# Side-chain substitutions in a minibinder against a Rhodobacterales N-acetyltransferase domain

The target was an N-acetyltransferase domain-containing protein from Rhodobacterales, and the binder was a 71-residue miniprotein.

Target sequence: MTINNLESESKKLALIHSLCFEKHPPPYSENTIQGFLKDKNYHLVKEEEKGFALARVIENVSELITLAVVPEFRRSGIANKLLCELIEKIKILGANQFTLEVAENNTPAINLYRKFNFQSLHRRKNYFSNKQDCLDAIVFIKLL

Starting binder sequence: SSPPEQILRHHKVKMRNLRRRRAELIEQIEATEDEAERRELREDLAHVRFEMRPAPELAIALIEFYARRAQ

Co-folded model of the target and the binder:
Amino acid sequence: MTINNLESESKKLALIHSLCFEKHPPPYSENTIQGFLKDKNYHLVKEEEKGFALARVIENVSELITLAVVPEFRRSGIANKLLCELIEKIKILGANQFTLEVAENNTPAINLYRKFNFQSLHRRKNYFSNKQDCLDAIVFIKLL
Amino acid sequence: SSPPEQILRHHKVKMRNLRRRRAELIEQIEATEDEAERRELREDLAHVRFEMRPAPELAIALIEFYARRAQ
Repeated sequence: MTINNLESESKKLALIHSLCFEKHPPPYSENTIQGFLKDKNYHLVKEEEKGFALARVIENVSELITLAVVPEFRRSGIANKLLCELIEKIKILGANQFTLEVAENNTPAINLYRKFNFQSLHRRKNYFSNKQDCLDAIVFIKLL
Repeated sequence: SSPPEQILRHHKVKMRNLRRRRAELIEQIEATEDEAERRELREDLAHVRFEMRPAPELAIALIEFYARRAQ
């Protein structure tokens, strides 16, 4: 990826992420996303301007970093497609385990992950916290 | 190597990289004079700190998960 393409892509992805996330976690900056895209351990799948997902793969273990779909395109199957593509990509890279963390109140994401045969592994108490609420994270695992 | 060993190595590499990034961000924040840039760097630092939070219970949960599958 050329440096101009990297900067342009990082800006587009940061915009998408900012439309999806506000506080827990706050949106990734363009600089942070650029760092992900330059790092050989991070792997991107995207639906142009509608959504993207990132995974970190080190040896045979993978972790979902983010899955973001622009709100107006939710319920269009884009999250399903991105997750499917990401799983195939990380399997080719040699991953045999795929984990993720999701806020306990994110019912749509939890339903998606269960549909993809992720299993609940652990609950991290008060993982997502702000001044007005504390949310647990559910940790899911899928064997690949 | 076994899946728990693979997970521990993944965690070690992840934490080493996060510690390096944290140190870099702290230096950048101290060197930056532009307030908007400094604020963005502080948000980046907060993300790194968020990822670095300990998860010792996860290692235990993974061992138990694999033990259940082995019966």

The site comprised several of the target's strands, their neighbouring loops and a short helical stretch. In the starting model, the binder's first helix lay against target residues Arg56 to Glu63, with further contacts at Asn96 and Gln97. Its second helix ran from target Pro26 to Thr32, past Tyr127 and Arg124, to a hydrophobic patch formed by Leu121, Ile141 and Leu143.

All structures and effects on binding described here came from computation rather than experiment. Each candidate was made from, and compared with, the working design, meaning the best design up to that point.

## Pro3 to Ala and Tyr66 to Leu

Substituting binder Pro3 to Ala and Tyr66 to Leu was predicted to weaken binding greatly, and the candidate could not be placed reliably on the target. Pro3, in the first helix, had made no consistent contact. Tyr66, late in the second helix, had hydrogen-bonded to target Gln97 and rested against both it and Leu143. A leucine side chain cannot form that bond, which made position 66 the likelier cause, although the pairing left this unproven.

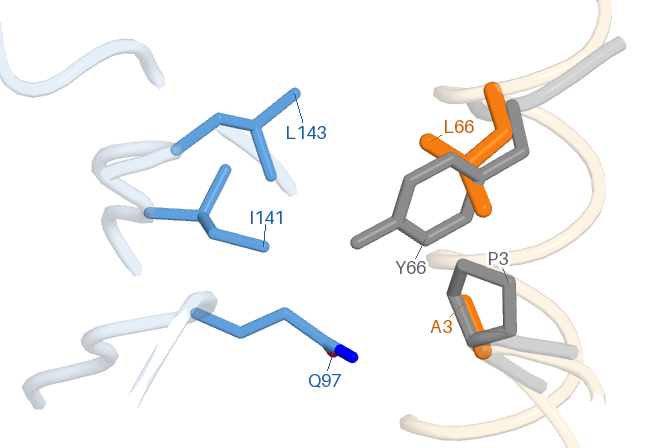
Binder Tyr66 to Leu and Pro3 to Ala with target Gln97, Ile141 and Leu143, showing old side chains in gray, new ones in orange and target residues in blue. Each close-up shows one of several predicted models, with close polar atoms joined by dashes; the text goes by what most predictions agree on, which may be fewer bonds.

## Glu57 to Met and Leu62 to Trp

The candidate combining Glu57 to Met with Leu62 to Trp, both in the binder's second helix, ranked lower. Glu57 had lain against target His122, whereas methionine only grazed Arg124. The bulky tryptophan exchanged leucine's contact with target Leu121 for contacts with Gln97, Thr99 and Ile141, and binder Gln6 lost its hydrogen bond to target Asn96. The wider reach at position 62 brought no net benefit, but the two effects could not be separated.

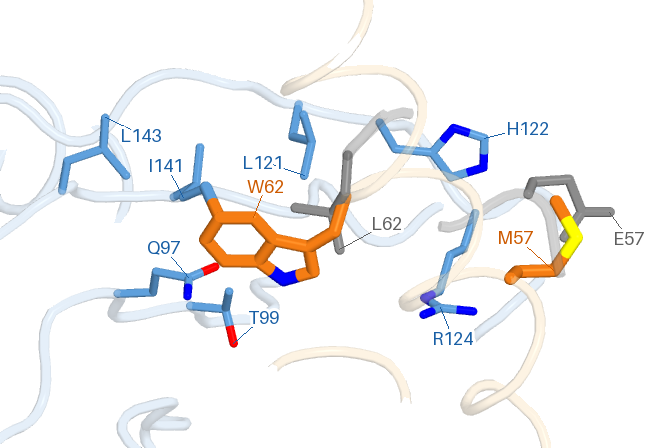
Binder Leu62 to Trp and Glu57 to Met near target Gln97, Thr99, Leu121, His122 and Arg124.

## Arg21 to Asp and Leu62 to Ala

Together, binder Arg21 to Asp and Leu62 to Ala were predicted to be strongly deleterious, and the modelled binding position became uncertain. Arg21, in the first helix, had only brushed target Asn31, while Leu62 had covered Leu121. Shrinking the leucine may have left a hydrophobic gap, though the charge reversal at position 21 could also have contributed.

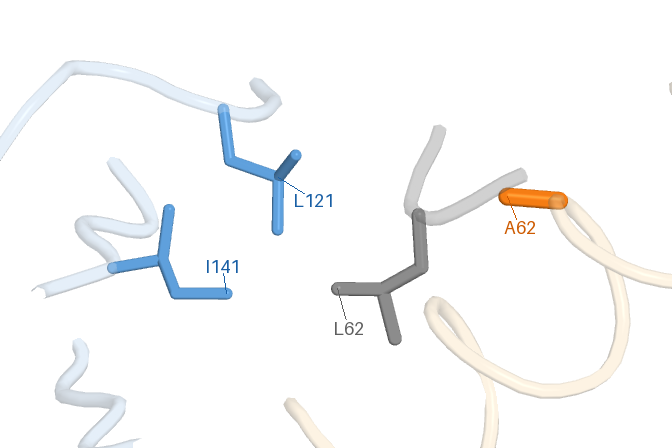
Binder Leu62 to Ala, overlaid on the earlier design's pose, with target Leu121 and Ile141.

## Asp44 to Asn

Changing binder Asp44 to Asn was expected to hurt binding. From the second helix, the aspartate had hydrogen-bonded to target Ser29, Asn31 and Thr32. Asparagine kept the bonds to Ser29 and Thr32 but merely touched Asn31. Because the two side chains are similar in size, the result suggested that this polar cluster preferred a charged carboxylate, in which both oxygens accept hydrogen bonds.

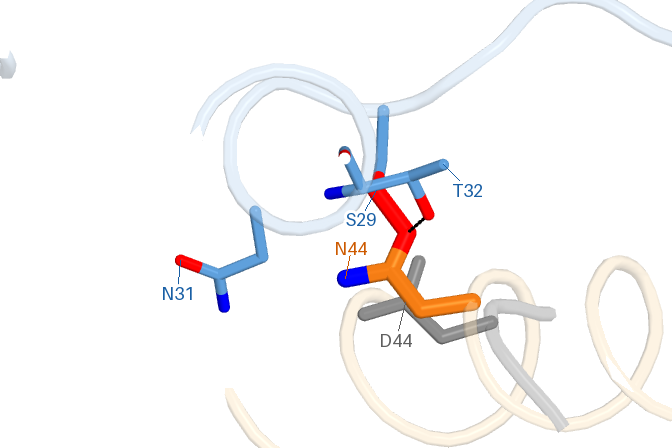
Binder Asp44 to Asn beside target Ser29, Asn31 and Thr32.

## Ala55 to Leu and Phe65 to Gln

Binder Ala55 to Leu, paired with Phe65 to Gln, was predicted to weaken binding. Position 55 made only marginal contact with target Arg124 as either residue. Phe65, however, had spanned target Leu121, Ile141 and Leu143, and the polar glutamine found no stable partner there. Binder Ala61 also lost contact with target His122, and binder Tyr66 lost its bond to Gln97. Uncovering the hydrophobic patch was a plausible explanation, though neither substitution was tested alone.

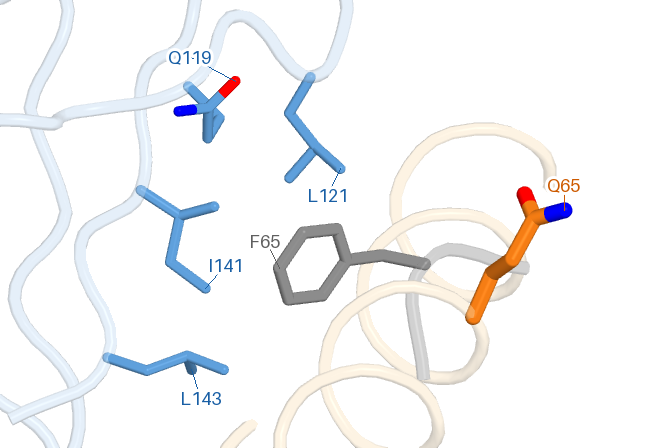
Binder Phe65 to Gln with target Gln119, Leu121, Ile141 and Leu143.

## Asp44 to Ala and Tyr66 to Leu

With binder Asp44 to Ala and Tyr66 to Leu, the candidate ranked far lower and gave no dependable model of the complex. These substitutions removed the groups that had hydrogen-bonded to the target's Ser29, Asn31 and Thr32 cluster and to its Gln97. Losing polar anchors at widely separated points on the second helix could account for the result, but each one's share remained unknown.

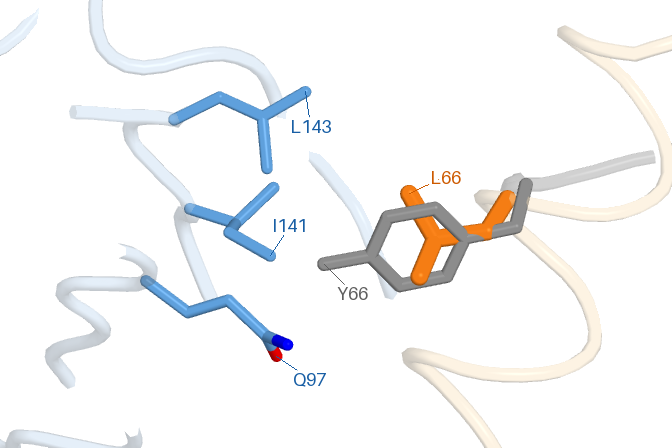
Binder Tyr66 to Leu with target Gln97, Ile141 and Leu143.

## Glu51 to Met

The substitution of binder Glu51 to Met was predicted to be neutral. Glu51, midway along the second helix, had formed a salt bridge with target Arg56. Methionine replaced this with glancing contacts to target Phe36, Tyr42 and Arg56, and binder Leu62 gained contact with Thr99. Either the salt bridge contributed little or the new contacts offset its loss. The working design kept the glutamate.

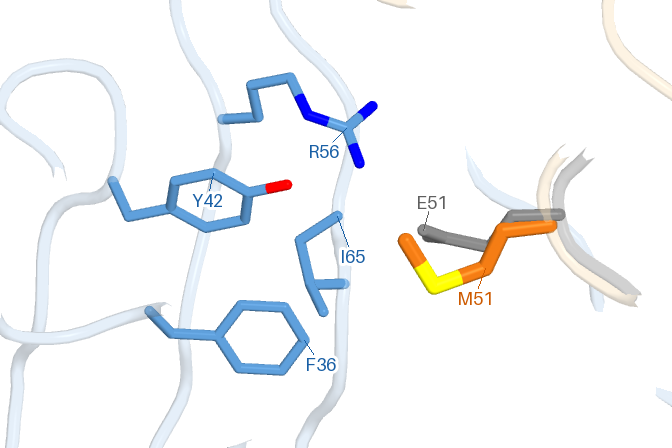
Binder Glu51 to Met among target Phe36, Tyr42, Arg56 and Ile65.

## Arg53 to His

Binder Arg53 to His was predicted to strengthen binding by a large margin, and this candidate became the working design. The arginine, in the second helix, had leaned on target Tyr127 and hydrogen-bonded to its backbone, whereas histidine made no persistent target contact. Local contacts therefore did not explain the gain. Elsewhere, binder His10 acquired a hydrogen bond to target Glu63, and binder Phe65 reached Gln119. Removing the long, charged side chain may have let the whole binder settle more favorably.

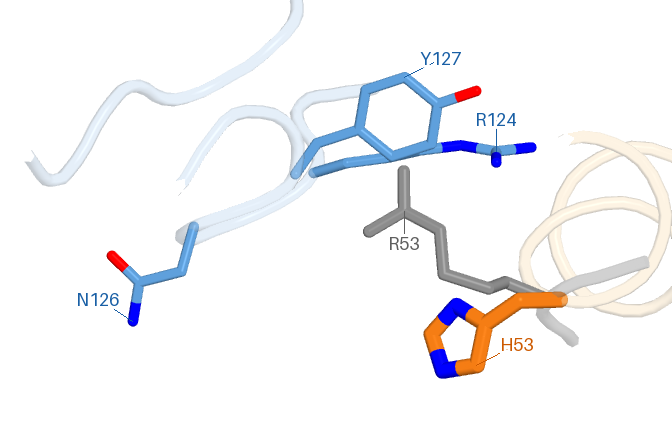
Binder Arg53 to His near target Arg124, Asn126 and Tyr127.

## Tyr66 to His

Binder Tyr66 to His ranked higher and was carried forward. In the working design, Tyr66 had touched target Gln97 and Leu143 but no longer hydrogen-bonded to Gln97. Histidine restored that bond while giving up the Leu143 contact, and binder Glu57 lost a hydrogen bond to target His122. A compact polar ring appeared to suit the glutamine's amide, consistent with the poor ranking of both candidates carrying leucine here.

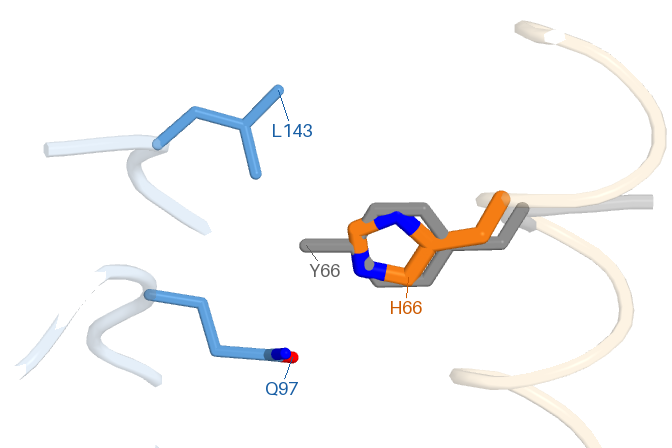
Binder Tyr66 to His with target Gln97 and Leu143.

## His10 to Met

Replacing binder His10 with Met was expected to hurt binding. This first-helix histidine had nestled against target Ile58, Val61 and Glu63 and hydrogen-bonded to the glutamate. Methionine preserved the hydrophobic contacts with Ile58 and Val61 but did not engage Glu63. The missing polar interaction may have accounted for the decline in this background.

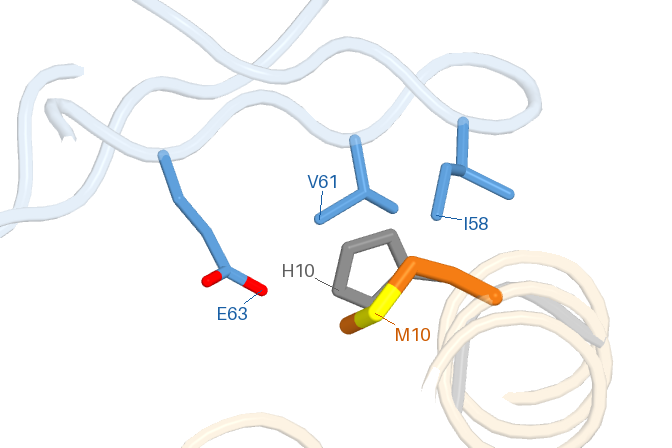
Binder His10 to Met against target Ile58, Val61 and Glu63.

## Arg9 to Glu

The charge reversal of binder Arg9 to Glu was predicted to weaken binding sharply. Arg9, in the first helix, had lain along target Glu59 and formed a salt bridge with it, so the substitution put two negative charges close together. The binder shifted on the target, losing its hydrogen bonds from Gln6 to target Asn96 and from His10 to target Glu63, along with the contact between its Ala61 and target Leu121. Local repulsion seemed to have disturbed both helices.

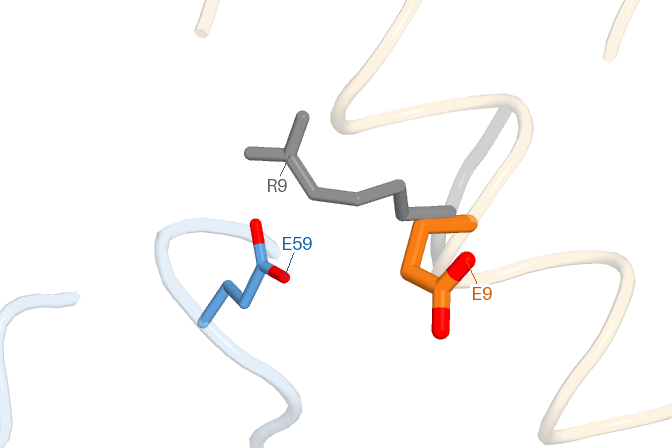
Binder Arg9 to Glu next to target Glu59.

## His10 to Asn

Binder His10 to Asn ranked far lower, and the candidate's placement on the target was unreliable. Asparagine can form hydrogen bonds, but it is smaller than histidine and offers little nonpolar surface for target Ile58 and Val61. Set beside the milder effect of methionine, this suggested that covering those residues mattered more than polarity, although no trustworthy contacts were available to confirm it.

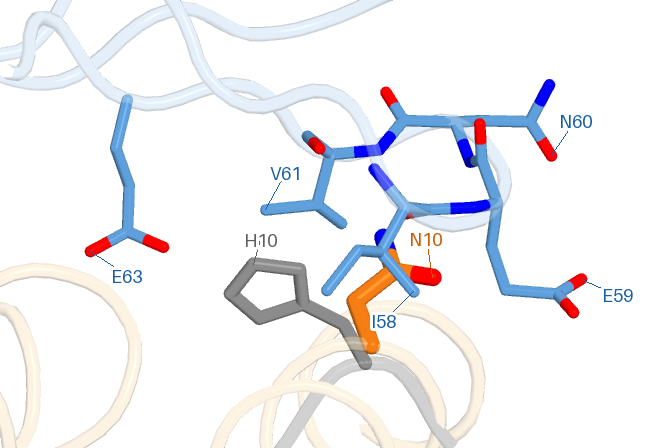
Binder His10 to Asn, overlaid on the earlier design's pose, with target Ile58, Glu59, Asn60, Val61 and Glu63.

## Ile7 to Val and Pro54 to Ala

The combination of binder Ile7 to Val and Pro54 to Ala was predicted to be beneficial, and both entered the working design. Position 7 skimmed target Val61 and Gln97 before and after. Ala54 retained proline's backbone hydrogen bond to target Arg124 and its contact with Tyr127, but no longer pressed against Arg124. Binder Glu57 now touched target Arg124 and His122 and regained its bond to the latter, while binder Ala61 and Leu62 lost contact with target Leu121. Alanine favors helices and may have relaxed the second helix, but neither substitution could be credited alone.

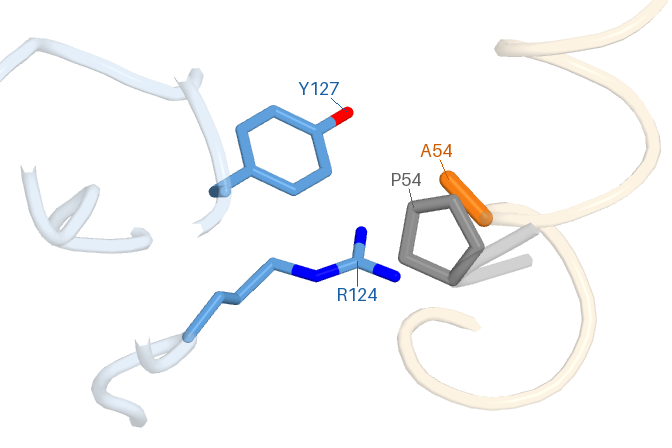
Binder Pro54 to Ala with target Arg124 and Tyr127.

## His10 to Met and Asn17 to Met

Binder His10 to Met together with Asn17 to Met left the ranking essentially unchanged, and neither was retained. Met10 again held target Ile58 and Val61 without engaging Glu63. Further along the first helix, Asn17 had made faint contact with target Asn41 and Ile58, and the longer methionine settled against Asn41 and Tyr42. This candidate could not distinguish two negligible effects from two that cancelled.

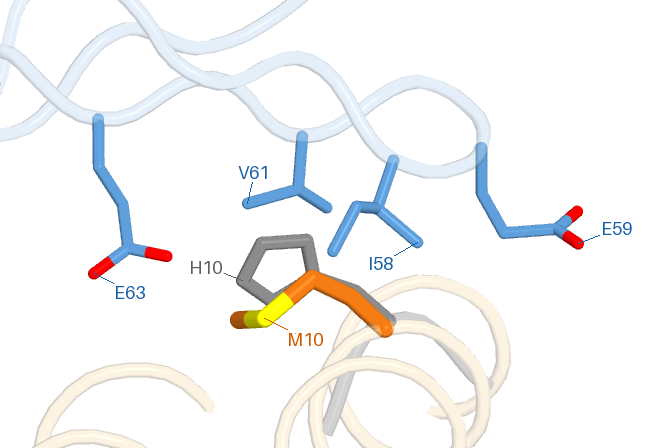
Binder His10 to Met with target Ile58, Glu59, Val61 and Glu63.

## His10 to Met in the Val7 and Ala54 background

On its own, binder His10 to Met was now predicted to be neutral, and histidine was kept. The contacts changed as before, with target Ile58 and Val61 still covered and the Glu63 bond gone. They did not explain why the earlier penalty had disappeared. The bond's value evidently depended on the rest of the design, whereas methionine's hydrophobic contacts recurred in every model.

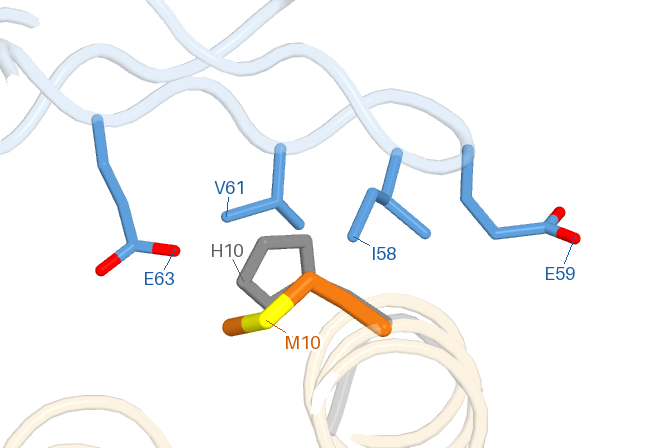
Binder His10 to Met alongside target Ile58, Glu59, Val61 and Glu63.

## Asn17 to Met

Binder Asn17 to Met alone was expected neither to help nor to hurt, and it was not adopted. The methionine lay against target Tyr42 and Arg56, a partly different set of neighbours from those in the double substitution. Its variable placement suggested a peripheral position where extra contact added little. Both members of the earlier pair were thus individually neutral in the predictions.

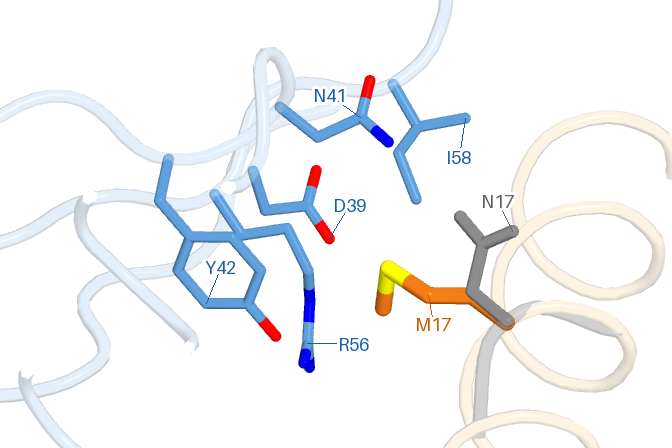
Binder Asn17 to Met near target Asp39, Asn41, Tyr42, Arg56 and Ile58.

## Phe65 to Ile

Binder Phe65 to Ile was predicted to be strongly deleterious. The phenyl ring had reached target Gln119, Leu121, Ile141 and Leu143, but the shorter, branched isoleucine reached only Leu121. Binder Leu58 and Ala61 gained contacts with target Thr99 and Leu121, respectively. Meanwhile, binder Glu57 lost its His122 bond and Arg124 contact, and Ala61 left target His122. Hydrophobicity alone appeared insufficient, and the patch probably required the breadth of an aromatic ring.

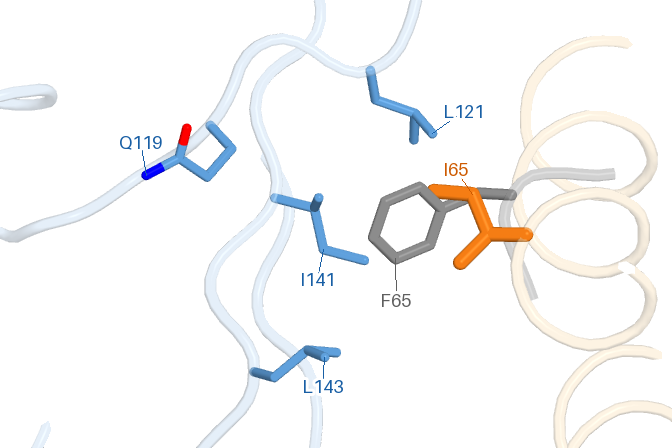
Binder Phe65 to Ile over target Gln119, Leu121, Ile141 and Leu143.

## The final design and the target's preferences

The best design overall carried Ile7 to Val, Arg53 to His, Pro54 to Ala and Tyr66 to His. It ranked far higher than the starting binder, and its interface was predicted with confidence.

Final binder sequence: SSPPEQVLRHHKVKMRNLRRRRAELIEQIEATEDEAERRELREDLAHVRFEMHAAPELAIALIEFHARRAQ

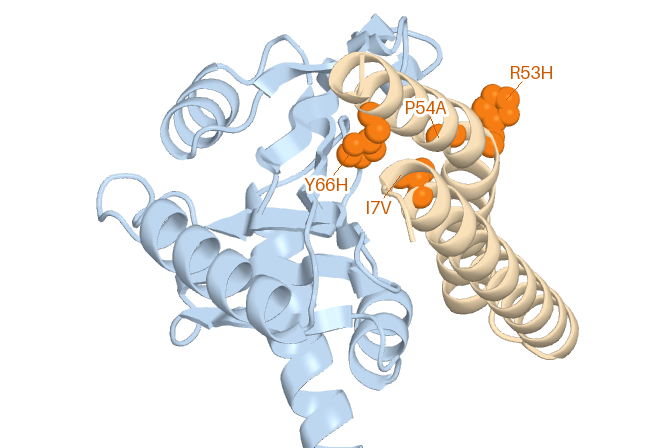
The final complex, with the target in pale blue, the binder in pale orange and side chains that differ from the start as orange spheres.

On the binder's second helix, the predictions favored a broad aromatic side chain at position 65 over target Leu121, Ile141 and Leu143, and a carboxylate at 44 facing target Ser29, Asn31 and Thr32. They preferred histidine to tyrosine at 66, beside target Gln97, and histidine to arginine at 53, even without a direct contact. Ala54 and Val7 were favored as a pair. Keeping Glu57 near target His122 and Arg124, and a medium-sized leucine at 62, had support only from double substitutions.

On the first helix, the predictions favored arginine at position 9 opposite target Glu59, and a side chain at 10 large enough to cover target Ile58 and Val61. Histidine, which also bonded to target Glu63, ranked at least as high there as methionine. Methionine at binder position 17 or 51 brought no predicted gain. The clearest changes to avoid were a negative charge at 9, a small polar residue at 10, a neutral amide at 44 and a smaller, non-aromatic side chain at 65.